# Fitting a nanobody to a DUF971 protein

A tryptophan sits in a loop of this target, a DUF971 domain-containing protein from a Dehalococcoidia bacterium. Two glutamates share its loop, and the site continues across largely hydrophobic strands. All structures and outcomes here come from computation, not from an assay.

Target: MPHDNTISAIALNDGAVTITWADDTVSTLSAQYLRVNCACAECVEEWTNRKLLDPATVPTNLQAEDYLMVGKYAVQFLWSDGHYTGIYPFDMLRSLVDRQAASG

Starting nanobody: QVQLVESGGGLVQAGGSLRLSCAASGRTSGYPFMGWFRQAPGKEREFVAVVLRFYDYTDYAHSVKGRFTISRDNAKNTVYLQMNSLKPEDTAVYYCAVWRFYSRRNDADYWGQGTQVTVSS

In silico complex, binder last:
């Protein structure tokens, strides 16, 4: 069963994004981690899924400067490197949280 | 630079249907949102519908929800608006648009030339 991945709040802090889920649990992801995992058409080749973004080009001091909620579906971030095309569905954000915990 | 070419407008009787198409060309990767606005005579341009290119997300103005369906064909860089149960109040110039940041306001980055839809009673 997919989880209910509704997000109730987002906070942007010194190189991190803090997500409060609808069940009041809290997850923190680094801006760099999120940026390296961007799936937009500028970062991932549409037909091959080849990664176009070189992770080494993402600054270690990257910040999330702003965000917009896309309905009740996703978050769009503006990154301090000027990148803005990344759309992160709530389910994708949950998966990134889970992947971080599993690799860790 | 993005160019948008609309087609499919015309004259139709109330209750009828039309399908609009918008073919996008140029550097489209920087514009995750694609959709439709419309402008009736004497009114401001208003949001109609939006679709994301890579995700299963669509949204609609309340006035068209249930009657209009937006869809996309990413291989053709084309977005469609299927308009059913048309009413005289749907009469407007319909504009295809792309934008960088999620918004339902009249602030898209590129616009097509528009296609006239006229619904007669």
């Amino acid at each position: 069963m997919p989880h209910d991945n509704t997000i109730s709040a987002i906070a942007l802090n010194d190189g991190a994004v803090t997500i409060t889920w609808a069940d009041d649990t809290v997850s923190t992801l680094s801006a760099q981690y999120l940026r390296v995992n961007c799936a937009c058409a500028e970062c991932v080749e549409e037909w091959t899924n080849r990664k176009l973004l070189d992770p080494a080009t993402v600054p270690t001091n990257l910040q999330a400067e702003d965000y917009l909620m896309v309905g009740k579906y996703a978050v769009q971030f503006l990154w301090s490197d000027g990148h803005y095309t990344g759309i992160y569905p709530f389910d994708m954000l949950r998966s990134l949280v889970d992947r971080q915990a599993a690799s860790g | 630079q993005v160019q948008l070419v609309e087609s499919g407008g015309g004259l139709v009787q109330a209750g009828g249907s039309l399908r609009l198409s918008c073919a996008a060309s140029g550097r489209t990767s920087g514009y995750p949102f694609m959709g439709w606005f419309r402008q009736a005579p004497g009114k401001e341009r208003e949001f109609v519908a939006v679709v994301l290119r890579f995700y299963d997300y669509t949204d609609y103005a309340h006035s068209v929800k249930g009657r209009f369906t937006i869809s996309r064909d990413n291989a053709k860089n084309t977005v469609y608006l299927q308009m059913n149960s048309l009413k005289p109040e749907d009469t407007a110039v319909y504009y295809c648009a792309v934008w960088r940041f999620y918004s339902r306001r009249n602030d898209a980055d590129y616009w097509g030339q528009g296609t006239q839809v006229t619904v007669s009673s």

Numbering is sequential along each chain, with no antibody scheme. The binder's framework touches that tryptophan, Trp47, while its three binding loops, CDR1 to CDR3, cover the rest of the site. Each mutant is made from and compared with the baseline, the best design so far.

## CDR2 across strand and loop

Does Tyr57Arg make the binder stick better in the model?

Prediction: No, binding worsens. Binder Tyr57 rests against target Val70 and Tyr73, whereas the mutant cannot be placed reliably. A flexible, charged chain is probably a poor substitute for a ring on this hydrophobic patch.

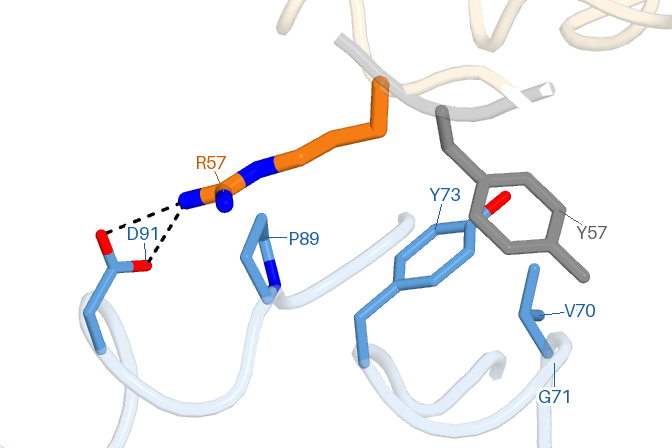
Tyr57Arg near target Val70 and Tyr73, with the old side chain gray, the new one orange and target residues blue. In every panel, a dashed line is a polar contact in that particular model; the text counts only contacts that most of the models share.

Is predicted binding lower or higher after Phe54Asp?

Prediction: Much higher, and this becomes the baseline. Binder Phe54 lies against target Ala41 and Glu46; aspartate instead hydrogen-bonds to the Ala41 backbone. Elsewhere, binder Arg27 gains a salt bridge to target Glu42, and binder Leu52 loses touch with target Ile87. A small polar group may suit this loop better than a bulky ring.

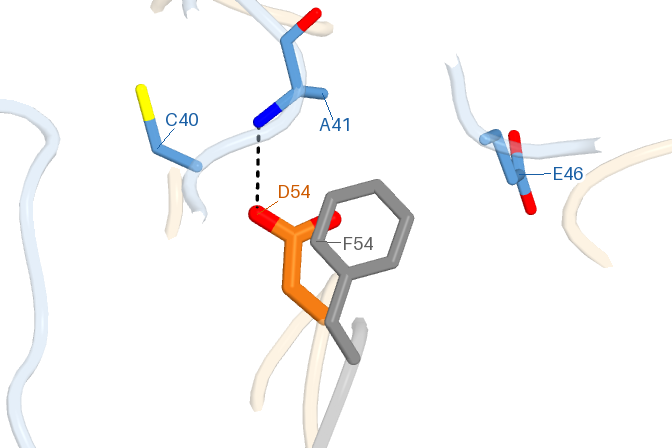
Phe54Asp beside target Cys40, Ala41 and Glu46.

## CDR3, CDR1 and their surroundings

Gain, loss or no change from Phe101Tyr?

Prediction: A gain, which is carried forward. In CDR3, Phe101 already meets target Leu68 and Tyr84. Tyrosine keeps both and adds Leu78, suggesting that its extra reach fills the space better.

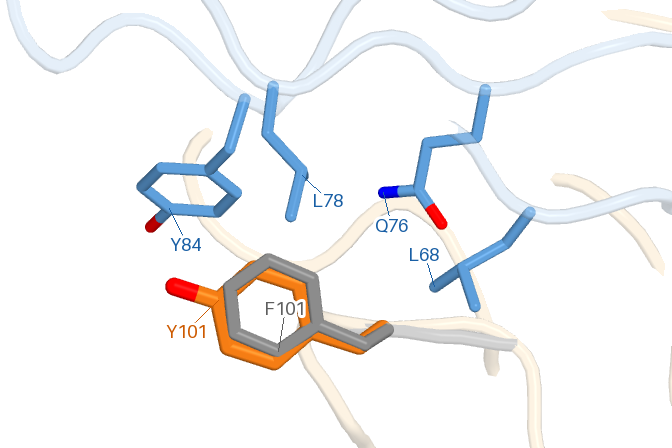
Phe101Tyr among target Leu68, Leu78 and Tyr84.

Does Arg27Asn improve modelled binding?

Prediction: No, it makes binding far worse. CDR1's Arg27 pairs with target Glu42, and with asparagine the binding mode becomes uncertain. The shorter, neutral side chain cannot form that salt bridge, a likely cause.

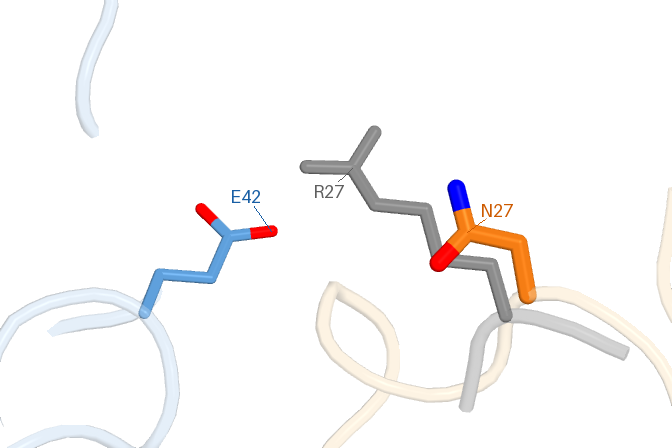
Arg27Asn overlaid on the baseline pose, near target Glu42.

Is predicted binding lower or higher after Gly30Ala/Tyr57Trp?

Prediction: Higher, and both mutations join the baseline. Binder residue 30 keeps its backbone hydrogen bond to target Tyr84, while the broader Trp57 ring adds target Gly71 to Val70 and Tyr73. Binder Ser29 also gains a hydrogen bond to target Glu42, and binder Leu52 returns to target Ile87. Neither mutation can be credited separately.

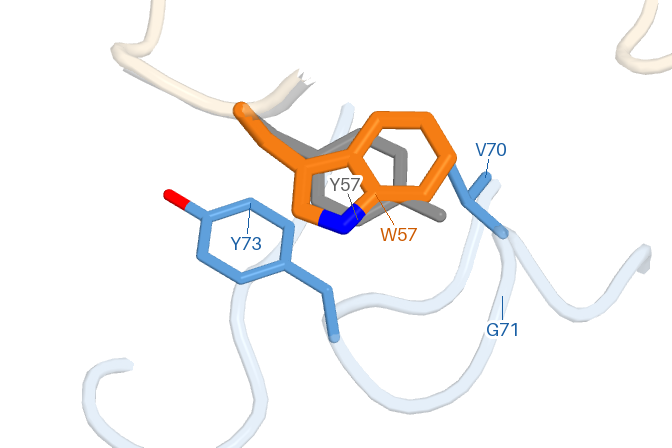
Tyr57Trp against target Val70, Gly71 and Tyr73.

Gain, loss or no change from Arg100Met?

Prediction: A large loss. CDR3's Arg100 lies against target Tyr84 and hydrogen-bonds through its backbone to target Gln76. Methionine yields no dependable complex. It could in principle make the same backbone bond, so arginine's charged tip may matter.

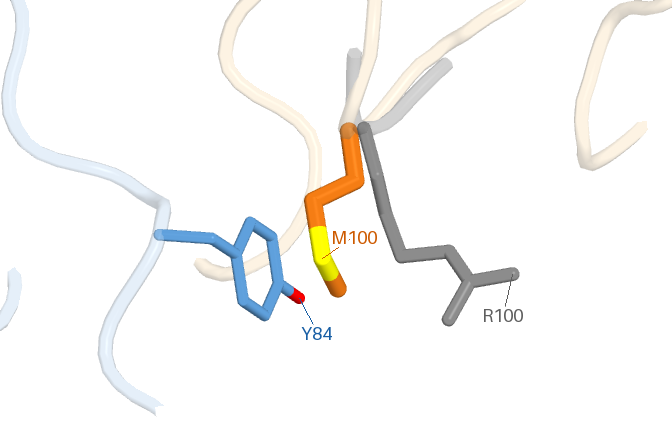
Arg100Met overlaid on the baseline pose, near target Tyr84.

## The acidic loop and the strand face

Does Arg53Glu/Trp57Val strengthen predicted binding?

Prediction: No, it weakens binding greatly, leaving no trustworthy pose. In CDR2, Arg53 forms a salt bridge with target Glu46, which glutamate would be expected to repel. Valine also offers much less surface than Trp57 to target Val70, Gly71 and Tyr73. Either mutation could be responsible.

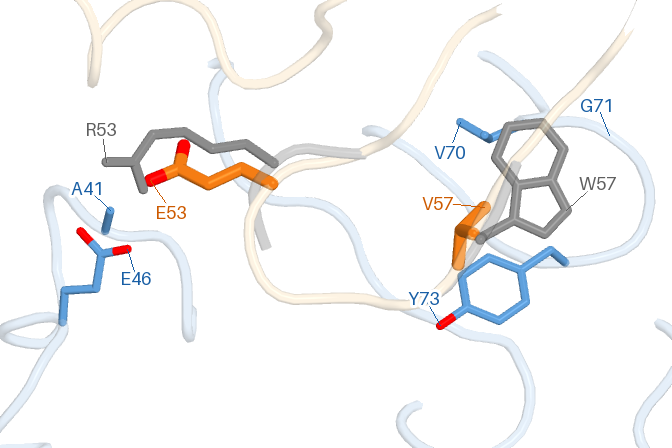
Arg53Glu/Trp57Val overlaid on the baseline pose, near target Glu46, Val70 and Tyr73.

Is modelled binding lower or higher after Ser29Val/Tyr101Thr?

Prediction: Lower. Binder Val29 leans on target Ala41 and Glu42 but lacks serine's hydrogen bond to Glu42. Binder Thr101 retains target Leu68 while giving up Leu78 and Tyr84, and binder Trp57 slips off target Gly71. Both the missing bond and the missing ring may contribute.

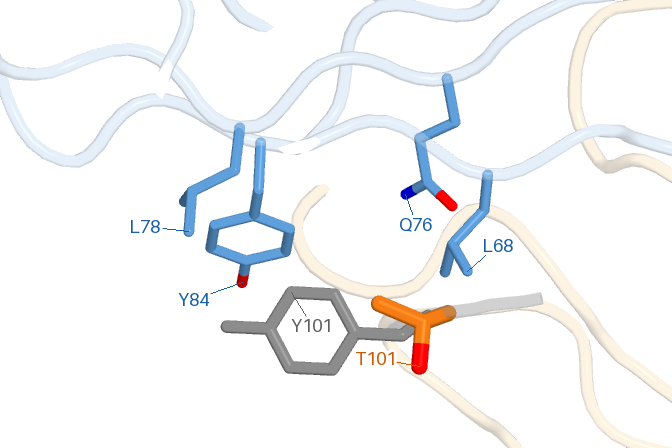
Tyr101Thr near target Leu68, Leu78 and Tyr84.

Gain, loss or no change from Tyr102Ile?

Prediction: Essentially no change, so the baseline keeps tyrosine. Both CDR3 residues touch target Val70 and bond through their backbone to target Gln76. Isoleucine adds target Leu68, while binder Trp57 loses target Gly71. A ring seems optional here.

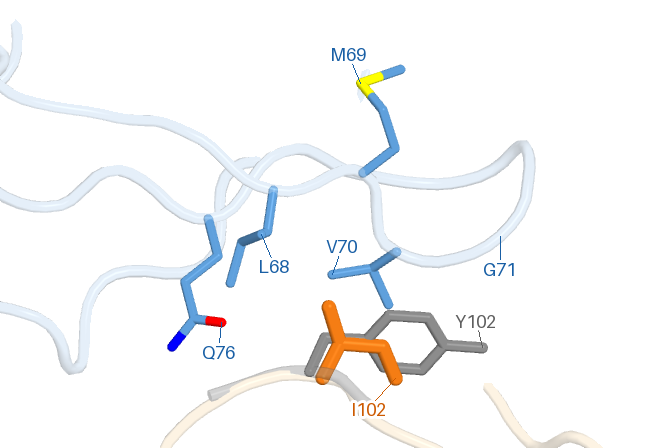
Tyr102Ile near target Leu68, Val70 and Gln76.

Does Arg100Tyr make the binder stick better in the model?

Prediction: No, binding is far worse. A ring might seem a natural partner for target Tyr84, but neither that contact nor the backbone bond to target Gln76 can be confirmed, because the mutant's placement is unreliable. Like methionine, tyrosine lacks arginine's charge.

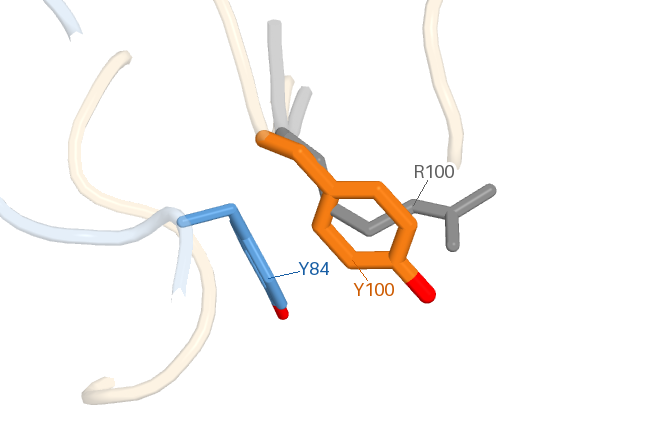
Arg100Tyr overlaid on the baseline pose, near target Tyr84.

Is predicted binding lower or higher after Ser29Asn?

Prediction: Much lower. Binder Ser29 hydrogen-bonds to target Glu42; with asparagine, no convincing arrangement emerges. The contacts do not explain this, since asparagine can also donate hydrogen bonds and the valine-containing mutant holds a pose without that bond. Size or loop shape may be involved.

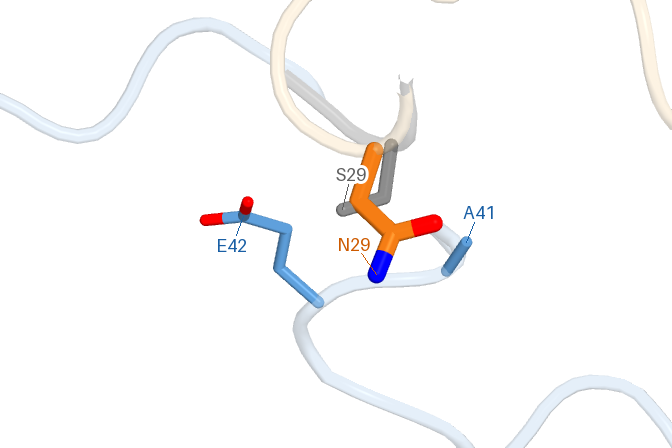
Ser29Asn overlaid on the baseline pose, near target Ala41 and Glu42.

## Around target Glu46, Tyr73 and Tyr84

Gain, loss or no change from Arg53Ser/Trp57Tyr?

Prediction: A large loss, with the pose in doubt. Serine cannot reproduce binder Arg53's salt bridge to target Glu46, and tyrosine is smaller than the Trp57 covering target Val70, Gly71 and Tyr73. Earlier baselines accommodate Tyr57, which casts suspicion on Ser53 without isolating it.

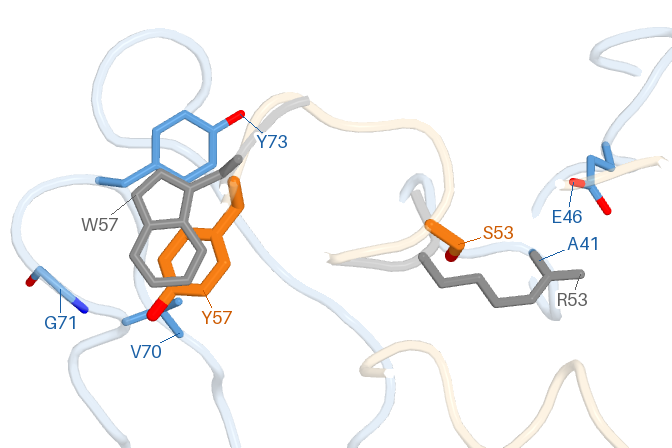
Arg53Ser/Trp57Tyr overlaid on the baseline pose, near target Glu46, Val70 and Tyr73.

Does Arg53His improve predicted binding?

Prediction: No, it makes binding far worse. Changing binder position 53 alone is enough to unsettle the modelled complex. Histidine is shorter and mostly neutral, supporting the inference that target Glu46 needs a long, positive partner.

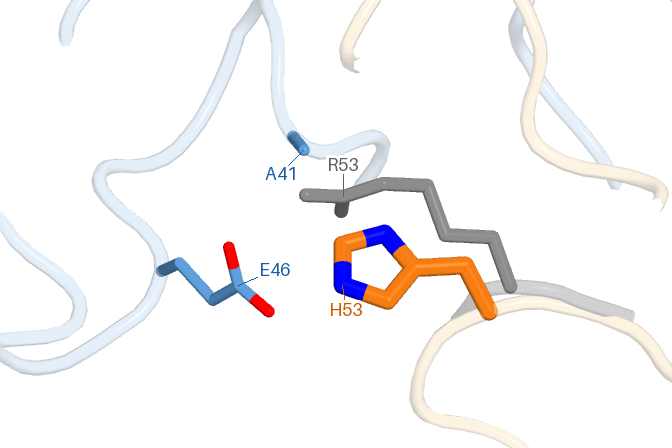
Arg53His overlaid on the baseline pose, near target Ala41 and Glu46.

Is modelled binding lower or higher after Leu52Ile/Trp57Ile?

Prediction: Lower. Binder Ile52 keeps target Ile87 but trades Tyr73 for Val70. Binder Ile57 keeps target Tyr73 but trades Val70 and Gly71 for Pro89, and binder Tyr55 leaves Tyr73. At the target loop, binder Arg53 gains Ala41, while binder Asp54 touches Cys40 and recovers an Ala41 backbone bond absent from the current baseline. These additions apparently cannot offset the rearranged strand contacts, though the two mutations' shares are unknown.

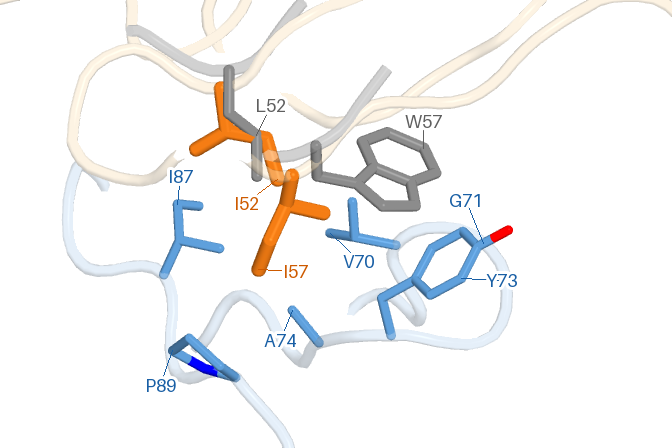
Leu52Ile/Trp57Ile among target Val70, Tyr73, Ile87 and Pro89.

Gain, loss or no change from Trp57Ser?

Prediction: A large loss. Binder Ser57 reaches only target Tyr73, giving up Val70 and Gly71, and binder Tyr55 again loses Tyr73. Binder Asp54 gains the same contacts with target Cys40 and Ala41 as in the preceding mutant. This single mutation suggests that a broad ring at 57 both covers the strand and supports its neighbour.

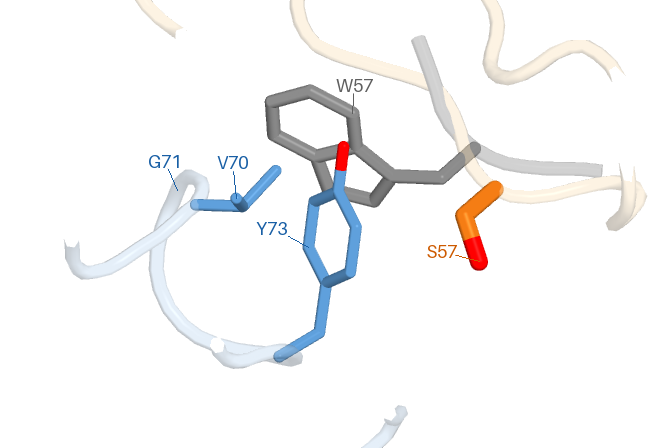
Trp57Ser near target Val70, Gly71 and Tyr73.

Does Tyr55Gln strengthen predicted binding?

Prediction: No, it weakens binding greatly. CDR2's Tyr55 nestles among target Tyr73, Ile87 and Pro89 and hydrogen-bonds to the Ile87 backbone. The glutamine mutant has no reliable pose. An amide can hydrogen-bond, but probably cannot replace the ring's reach and hydrophobic surface.

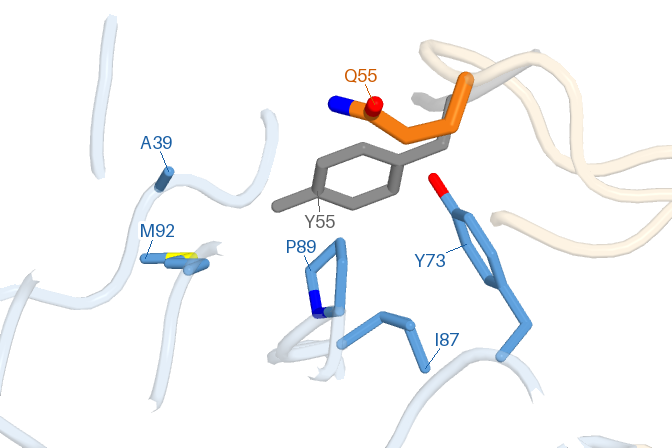
Tyr55Gln overlaid on the baseline pose, near target Tyr73, Ile87 and Pro89.

Is predicted binding lower or higher after Arg100His?

Prediction: Much lower. Again, a well-defined complex, with binder Arg100 on target Tyr84 and its backbone bonded to Gln76, gives way to an uncertain one. Methionine, tyrosine and histidine all lack arginine's flat, positive tip. That tip may favor the Tyr84 ring, although the contacts alone do not establish why it is needed.

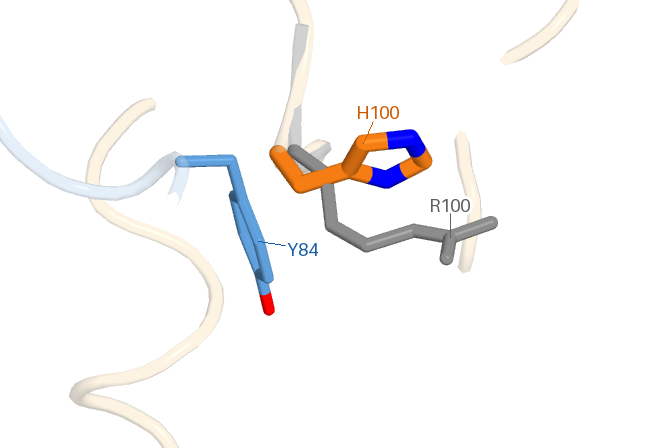
Arg100His overlaid on the baseline pose, near target Tyr84.

## What the target wants

The best design carries Gly30Ala/Phe54Asp/Tyr57Trp/Phe101Tyr. It is predicted to bind far better than the starting nanobody, with a confidently modelled interface.

Final nanobody: QVQLVESGGGLVQAGGSLRLSCAASGRTSAYPFMGWFRQAPGKEREFVAVVLRDYDWTDYAHSVKGRFTISRDNAKNTVYLQMNSLKPEDTAVYYCAVWRYYSRRNDADYWGQGTQVTVSS

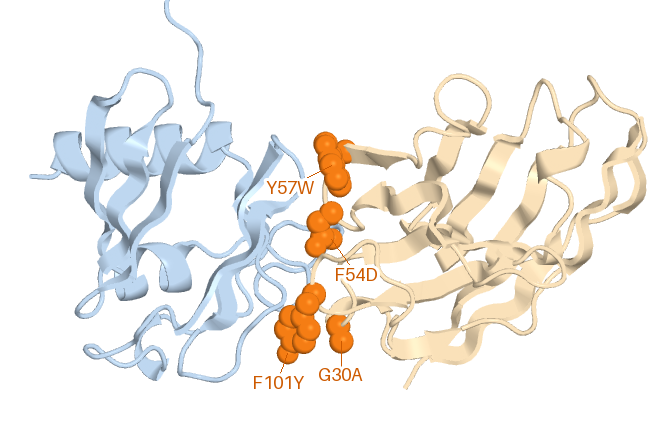
The final complex, with the target pale blue, the binder pale orange and side chains that differ from the start as orange spheres.

At the target's acidic loop, the predictions favor binder Arg27 and the small Ser29 facing Glu42, and binder Arg53 facing Glu46. They prefer aspartate to phenylalanine at binder position 54, although its hydrogen bond does not persist in the final model.

On the strands, they favor large aromatics: binder Tyr55 against target Tyr73, Ile87 and Pro89, Trp57 over target Val70, Gly71 and Tyr73, and Tyr101 against target Leu68, Leu78 and the loop residue Tyr84. Binder Leu52 and the untested Pro32 and Phe33 add hydrophobic cover around target Ile87. Binder position 100 calls for arginine beside target Tyr84, while 102 accepts tyrosine or isoleucine, both preserving the backbone bond to target Gln76.

The predictions argue against replacing binder arginines 27, 53 or 100, putting asparagine at 29, or exchanging the rings at 55 and 57 for small, polar or charged side chains.